Fitting a minibinder to a MarR-type protein

This site poses a problem of mixed chemistry. The target, a helix-turn-helix MarR-type domain-containing protein from Bacteroidota, presents leucines and tyrosines alongside charged side chains and exposed loop backbone. A binder has to cover the oily parts while supplying partners for any polar groups it shields from water.

The target sequence: MNNNLEKLIKQSVPFSSEQMKAQLGVLYLAYCFTSSQQTHFKKYNITLQQYNILRILRGQYPKPANISLLRDRMLDKMSDASRLVNRLHKMGYVTKSPNEIDKRNADVLISEKALALLVEIDKKGLENHTLFHQLSDEEVFTFNQIVDKALGKL

The starting binder, a 90-residue helical design: MTKEELRVLFADAVARVRAIVAAAREAKSASKATMSELQSLLFTIAYARQQIIDIDAEDVEDNSEEHARLRKEKFESQVAVLQLQDRFGQ

All structures and binding effects here come from computation, and none has been measured in a laboratory. Each step makes its substitutions in the binder, starting from the running best.

True or false: compared with the starting design, Gln50Arg + Val60Gly + Phe75His changes binding very little? False; predicted binding improves greatly. On the second helix, Gln50 has no steady contact, whereas Arg50 forms a salt bridge with the target's Asp76, hydrogen-bonds to its Gln49 and lies against its Met78 and Ser79. Gly60, in a loop, only grazes target Arg87, and His75, on the third helix, keeps the phenylalanine's contacts with target Leu27, Tyr28 and Tyr31.

The binder also shifts, giving up salt bridges from its Glu61, Asp62 and Glu65 while its Phe43, Ala46 and Gln51 engage target Met78. Arg50 is a tempting explanation, but the substitutions cannot be credited separately. All three are carried forward.

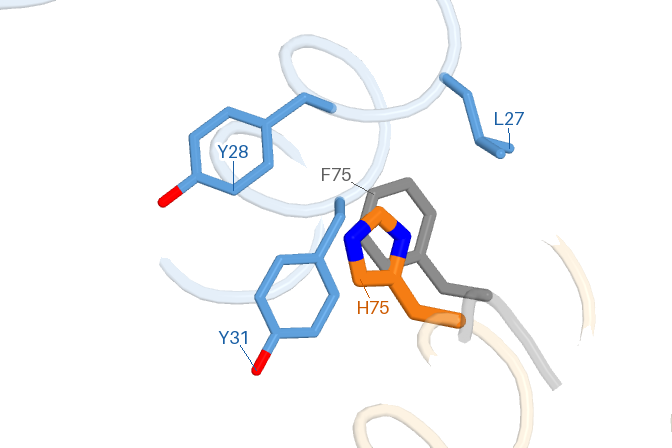
Phe75His beside target Leu27, Tyr28 and Tyr31, with the old side chain gray, the new one orange and the target's residues blue. Dashes in these pictures mark polar contacts in a single prediction; only those that persist from model to model count as bonds in the text.

What is the net effect of Ile55Val + Ser64Pro? A net loss in predicted binding. Val55, on the second helix, actually rests more closely on target Arg83 than the isoleucine does. At the start of the third helix, however, Ser64 touches target Lys42 and proline does not. Either that lost contact or proline's rigid backbone may matter, and the pair is dropped.

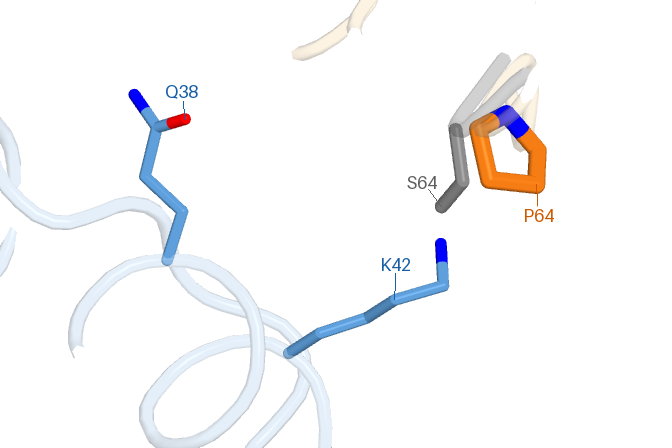
Ser64Pro with target Gln38 and Lys42.

Does His67Tyr + Leu82Gln make this a better binder? No, it is predicted to be far worse. Both positions are on the third helix, where His67 has no steady contact and Leu82 nestles against target Gln23 and Leu24. Putting a polar amide in place of that hydrophobic packing could be costly, but the variant's placement is too uncertain to read new contacts. Neither substitution stays.

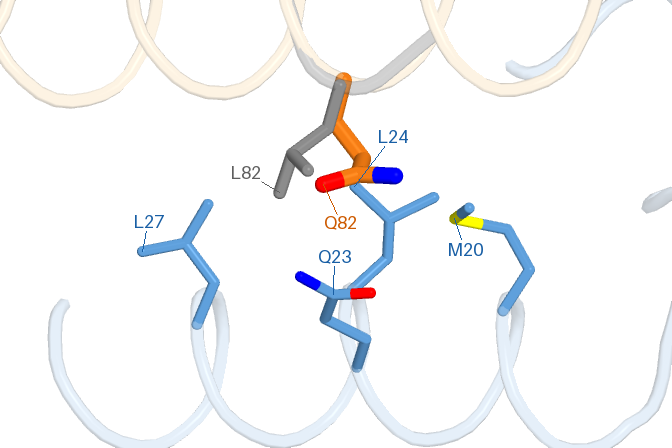
Leu82Gln, laid onto the earlier design's pose, with target Met20, Gln23, Leu24 and Leu27.

If we swap in Glu58Leu + Asp86Thr, does the binder hold on any differently? Yes, its modelled grip is much weaker. Glu58, on the second helix, forms a salt bridge with target Arg83. Asp86, late in the third, hydrogen-bonds to the side chain and backbone of target Ser16 and touches Met20. Removing both carboxylates may undo two separate anchors, though no reliable arrangement of the complex emerges to check this. The running best stands.

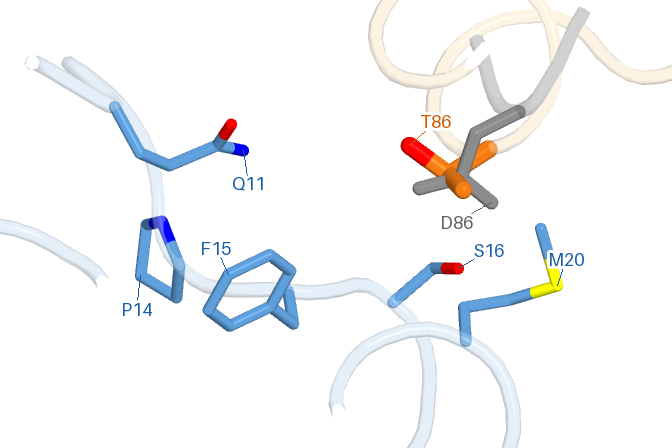
Asp86Thr with target Gln11, Pro14, Phe15, Ser16 and Met20.

Is the effect of Glu4Ala + Phe43Glu on affinity positive, negative or null? Positive, according to the prediction. Position 4, on the first helix, has no steady target contact before or after. On the second helix, Phe43 lies against target Met78, which Glu43 only brushes. The contacts do not explain the gain, but both substitutions join the running best.

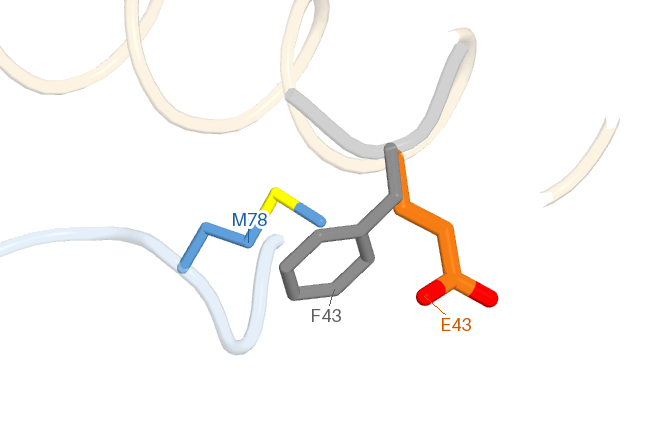
Phe43Glu with target Met78.

Does Gln51Leu + Lys72Pro enhance binding? No, it sharply reduces predicted binding. Gln51, on the second helix, hydrogen-bonds to the backbone of target Met78. Leucine's side chain cannot do that, and merely skims target Arg83. Position 72 grazes target Tyr31 either way, but proline lacks the backbone NH that a helix relies on and may distort the third helix. The binder's Asp62 also loses a salt bridge with target Lys42. Either substitution could be responsible, and both are discarded.

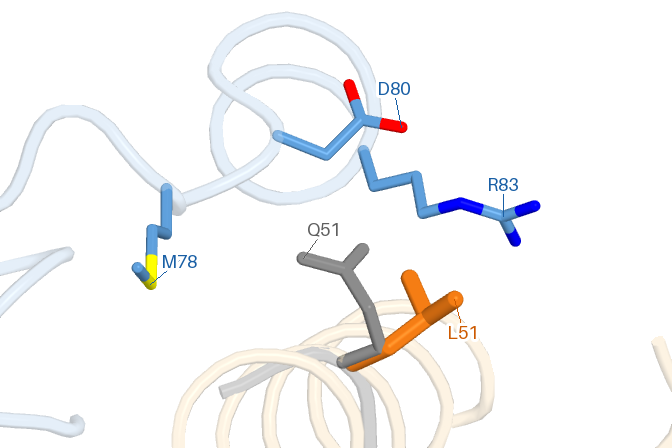
Gln51Leu with target Met78, Asp80 and Arg83.

True or false: compared with the running best, Ile55Leu changes binding very little? False; computed binding deteriorates. Both isomers lean on target Arg83, but with leucine the binder's nearby Glu58 loses its hydrogen bond to target Asn86. New contacts elsewhere, including a hydrogen bond from binder Asp54 to target Ser79, do not compensate. Isoleucine's shape may position its neighbors better, and it stays.

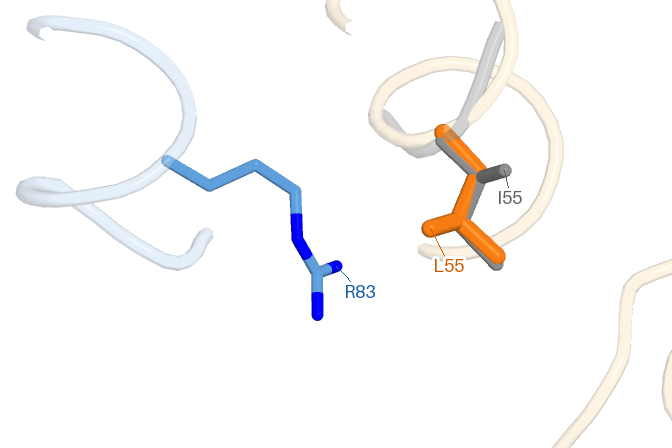
Ile55Leu with target Arg83.

What is the net effect of Glu58Leu alone? A large net loss in modelled binding. Leucine still lies against target Arg83, but can form neither the glutamate's salt bridge with it nor the hydrogen bond to target Asn86. The binder's Gln51, Asp54 and Ile55 lose contacts too, suggesting that Glu58 helps seat the whole second helix. This substitution is therefore damaging even without Asp86Thr, and is set aside.

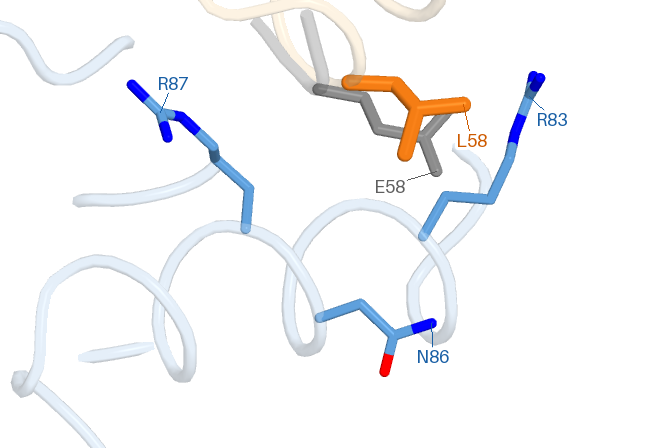
Glu58Leu with target Arg83, Asn86 and Arg87.

Does Glu58Ala make this a better binder? No, a worse one in the prediction, though the drop is smaller than with leucine. Alanine also touches target Arg83 while forfeiting the salt bridge and the hydrogen bond to Asn86, and binder Ile55 again slips off Arg83. Perhaps a small side chain leaves more room for water around the unpaired arginine. Glu58 remains.

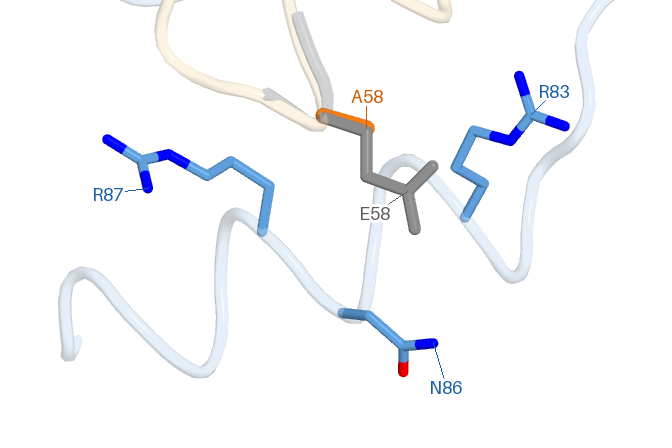
Glu58Ala with target Arg83, Asn86 and Arg87.

If we swap in Asp86Ile, does the binder hold on any differently? Yes, it is expected to lose much of its hold. Isoleucine keeps the contact with target Met20 but loses both hydrogen bonds to Ser16. Nearby, binder Gln83 lets go of the backbone of target Ile9, and binder Arg87 leaves target Val13. A bulky, branched hydrocarbon seems a poor fit beside this polar loop, so the aspartate is retained.

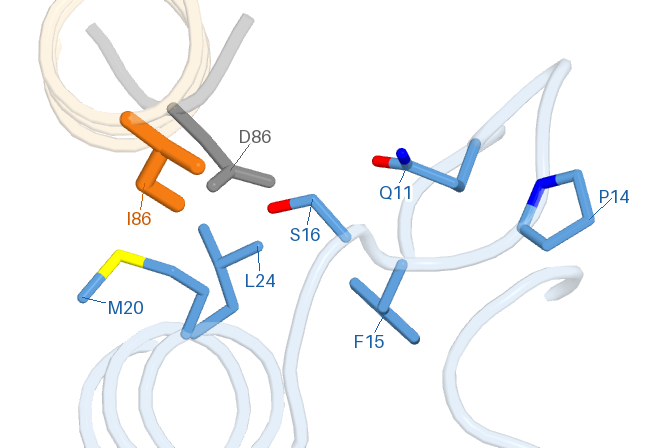
Asp86Ile with target Gln11, Pro14, Phe15, Ser16, Met20 and Leu24.

Is the effect of Asp54Glu + Ile55Val + His75Ile on affinity positive, negative or null? The computed effect is negative. Glu54 preserves the aspartate's contact with target Leu84 and hydrogen bond to the Asp80 backbone, and adds one to Ser79. Val55 loosens against target Arg83, and Ile75 meets the same target Leu27, Tyr28 and Tyr31 as histidine. Binder Arg71 loses touch with target Thr34. These modest changes point to no single cause, and none of the substitutions is kept.

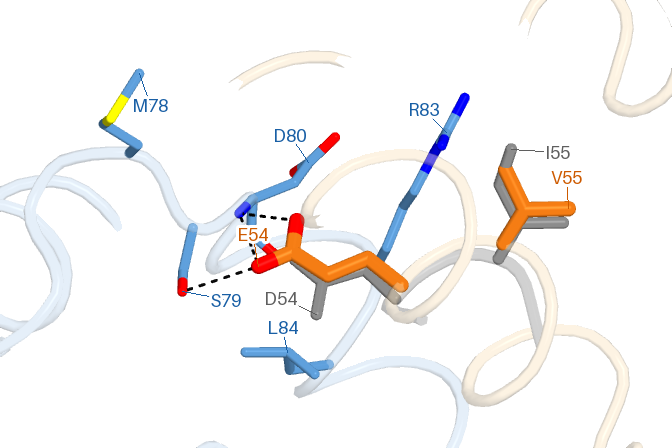
Asp54Glu + Ile55Val with target Met78, Ser79, Asp80, Arg83 and Leu84.

Does Glu58Met enhance binding? No, predicted binding falls steeply. Methionine is flexible and roughly as long as glutamate, and it does reach target Arg83. Yet the salt bridge and the hydrogen bond to Asn86 vanish, along with binder Ile55's contact. Together with leucine and alanine, this suggests that the carboxylate matters more than filling the space. The running best is unchanged.

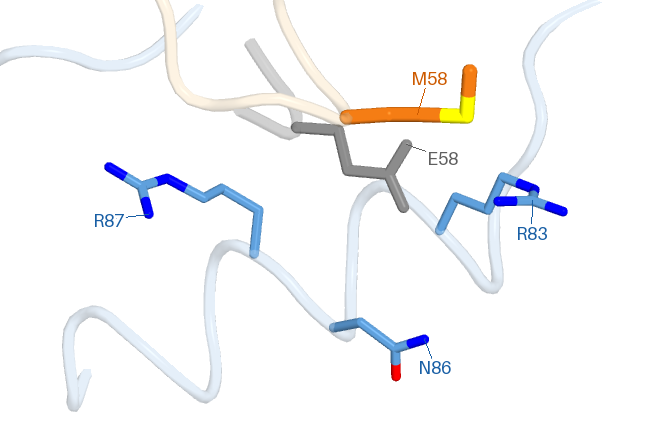
Glu58Met with target Arg83, Asn86 and Arg87.

True or false: compared with the running best, Arg71Leu changes binding very little? False; modelled binding improves. On the third helix, Arg71 lies across target Tyr31, Thr34 and Ser35 and hydrogen-bonds to Ser35 and Gln38. Leucine covers the same three residues without the hydrogen bonds, while binder Arg49 takes over as Gln38's partner and binder Ser64 settles against target Lys42. A compact hydrophobic side chain probably fits here without the cost of partly burying a charge. Leu71 is carried forward.

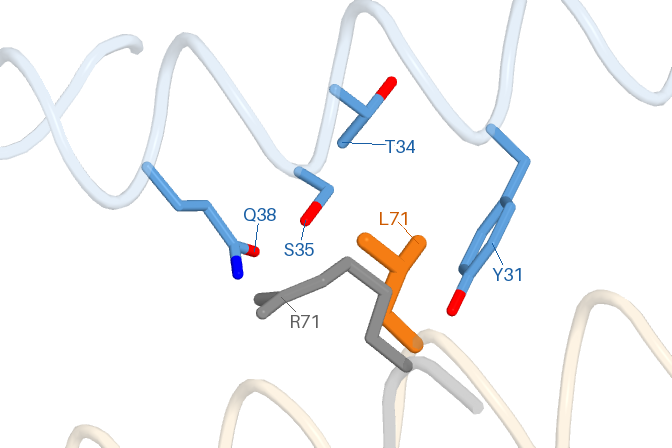
Arg71Leu with target Tyr31, Thr34, Ser35 and Gln38.

What is the net effect of His67Tyr + Asp86Ser? Essentially none on predicted binding. Position 67 just brushes target Gln38 in both forms. Ser86 keeps touching target Met20 but loses the hydrogen bonds to Ser16, while binder Leu82 and Gln83 find new packing and some other contacts lapse. The running best keeps His67 and Asp86.

Unless tyrosine is masking a loss, the bonds to Ser16 appear dispensable, and isoleucine's trouble at 86 may lie in its bulk or oiliness. Seeing Tyr67 tolerated here also casts more suspicion on Leu82Gln, its earlier partner.

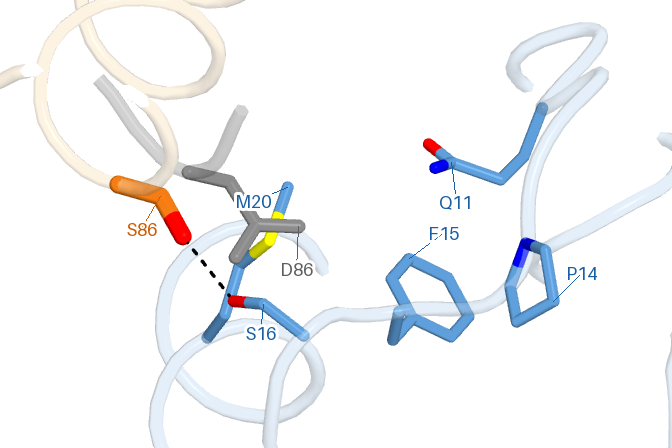
Asp86Ser with target Gln11, Pro14, Phe15, Ser16 and Met20.

Does Ala57Gln + Gln78Met make this a better binder? No, it is computed to be worse. Ala57, on the second helix, sits lightly among target Thr47, Gln50, Leu84 and Arg87. Glutamine presses against Thr47, Gln50 and Arg87 and hydrogen-bonds to Gln50, but binder Asp54 and Ile55 lose their packing on target Asp80 and Arg83. Position 78, on the third helix, touches target Leu27 either way. The larger residue at 57 may wedge its helix away, though the pairing leaves that uncertain. Neither is adopted.

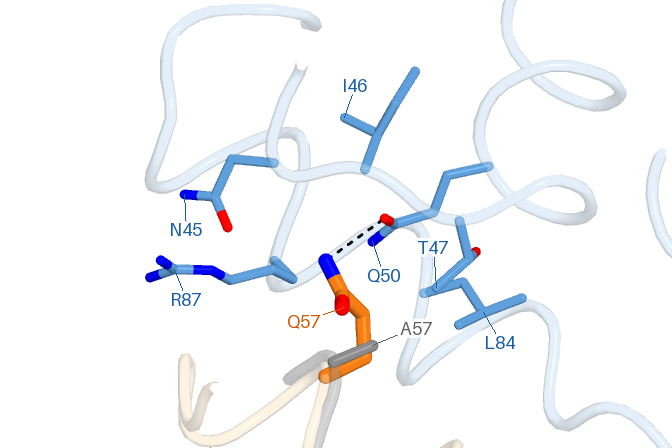
Ala57Gln with target Asn45, Ile46, Thr47, Gln50, Leu84 and Arg87.

If we swap in Leu71Gln + Gln83Glu, does the binder hold on any differently? Yes, its predicted hold weakens. Gln71 still touches target Tyr31 and Thr34 and adds hydrogen bonds to Ser35 and the Tyr31 backbone, but the Arg49 and Ser64 contacts that arrived with leucine disappear. Binder Gln83 hydrogen-bonds to target Gln11 and the Ile9 backbone, whereas Glu83, which has no side-chain NH to donate, makes no lasting contact. Both changes could contribute, and both are left behind.

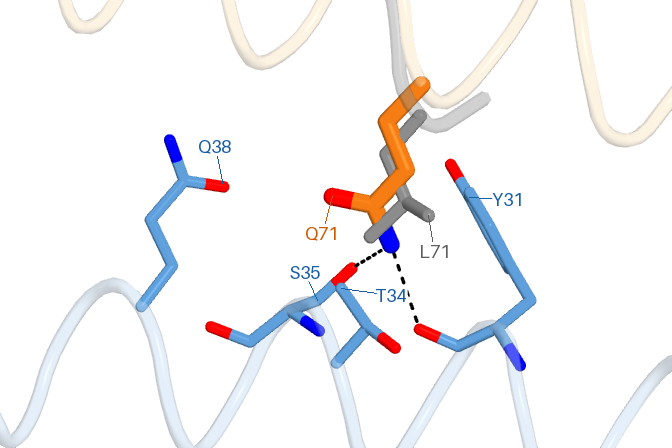
Leu71Gln with target Tyr31, Thr34, Ser35 and Gln38.

The best design overall carries Glu4Ala + Phe43Glu + Gln50Arg + Val60Gly + Arg71Leu + Phe75His. It is predicted to bind far better than the starting design, with a confidently modelled interface.

Its sequence: MTKAELRVLFADAVARVRAIVAAAREAKSASKATMSELQSLLETIAYARRQIIDIDAEDGEDNSEEHARLLKEKHESQVAVLQLQDRFGQ

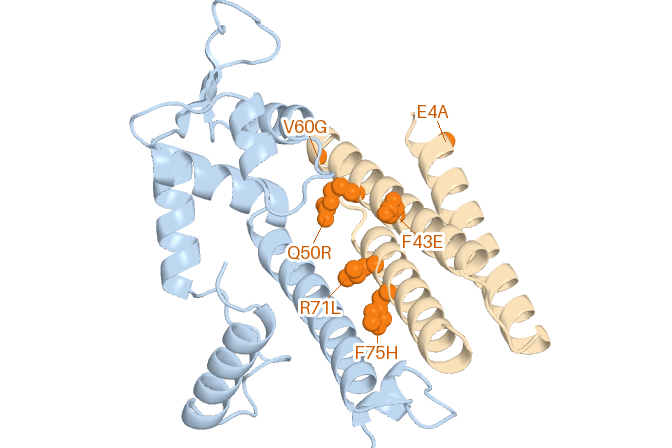
The whole final complex, with the target pale blue, the binder pale orange and the side chains that differ from the start shown as orange spheres.

Along the binder's second helix, the predictions favor matched polar chemistry. The clearest case is a carboxylate at 58, facing target Arg83 and Asn86, with isoleucine preferred to leucine beside it at 55. Arg50 pairs with target Asp76, while Gln51 and Asp54 bond to the target's loop backbone, although none of these three was tested alone.

Along the third helix, they favor leucine at 71 against target Tyr31, Thr34 and Ser35. With less direct evidence, they support His75 against the target's tyrosines, a hydrophobic residue at 82 near target Leu24, and a hydrogen-bond donor at 83. Position 86, beside target Ser16, takes aspartate and apparently serine.

The predictions argue against hydrophobic replacements at 58 and isoleucine at 86, and more tentatively against proline in the third helix or extra bulk at 57. On this target, an added hydrogen bond is favored only if the surrounding fit survives it.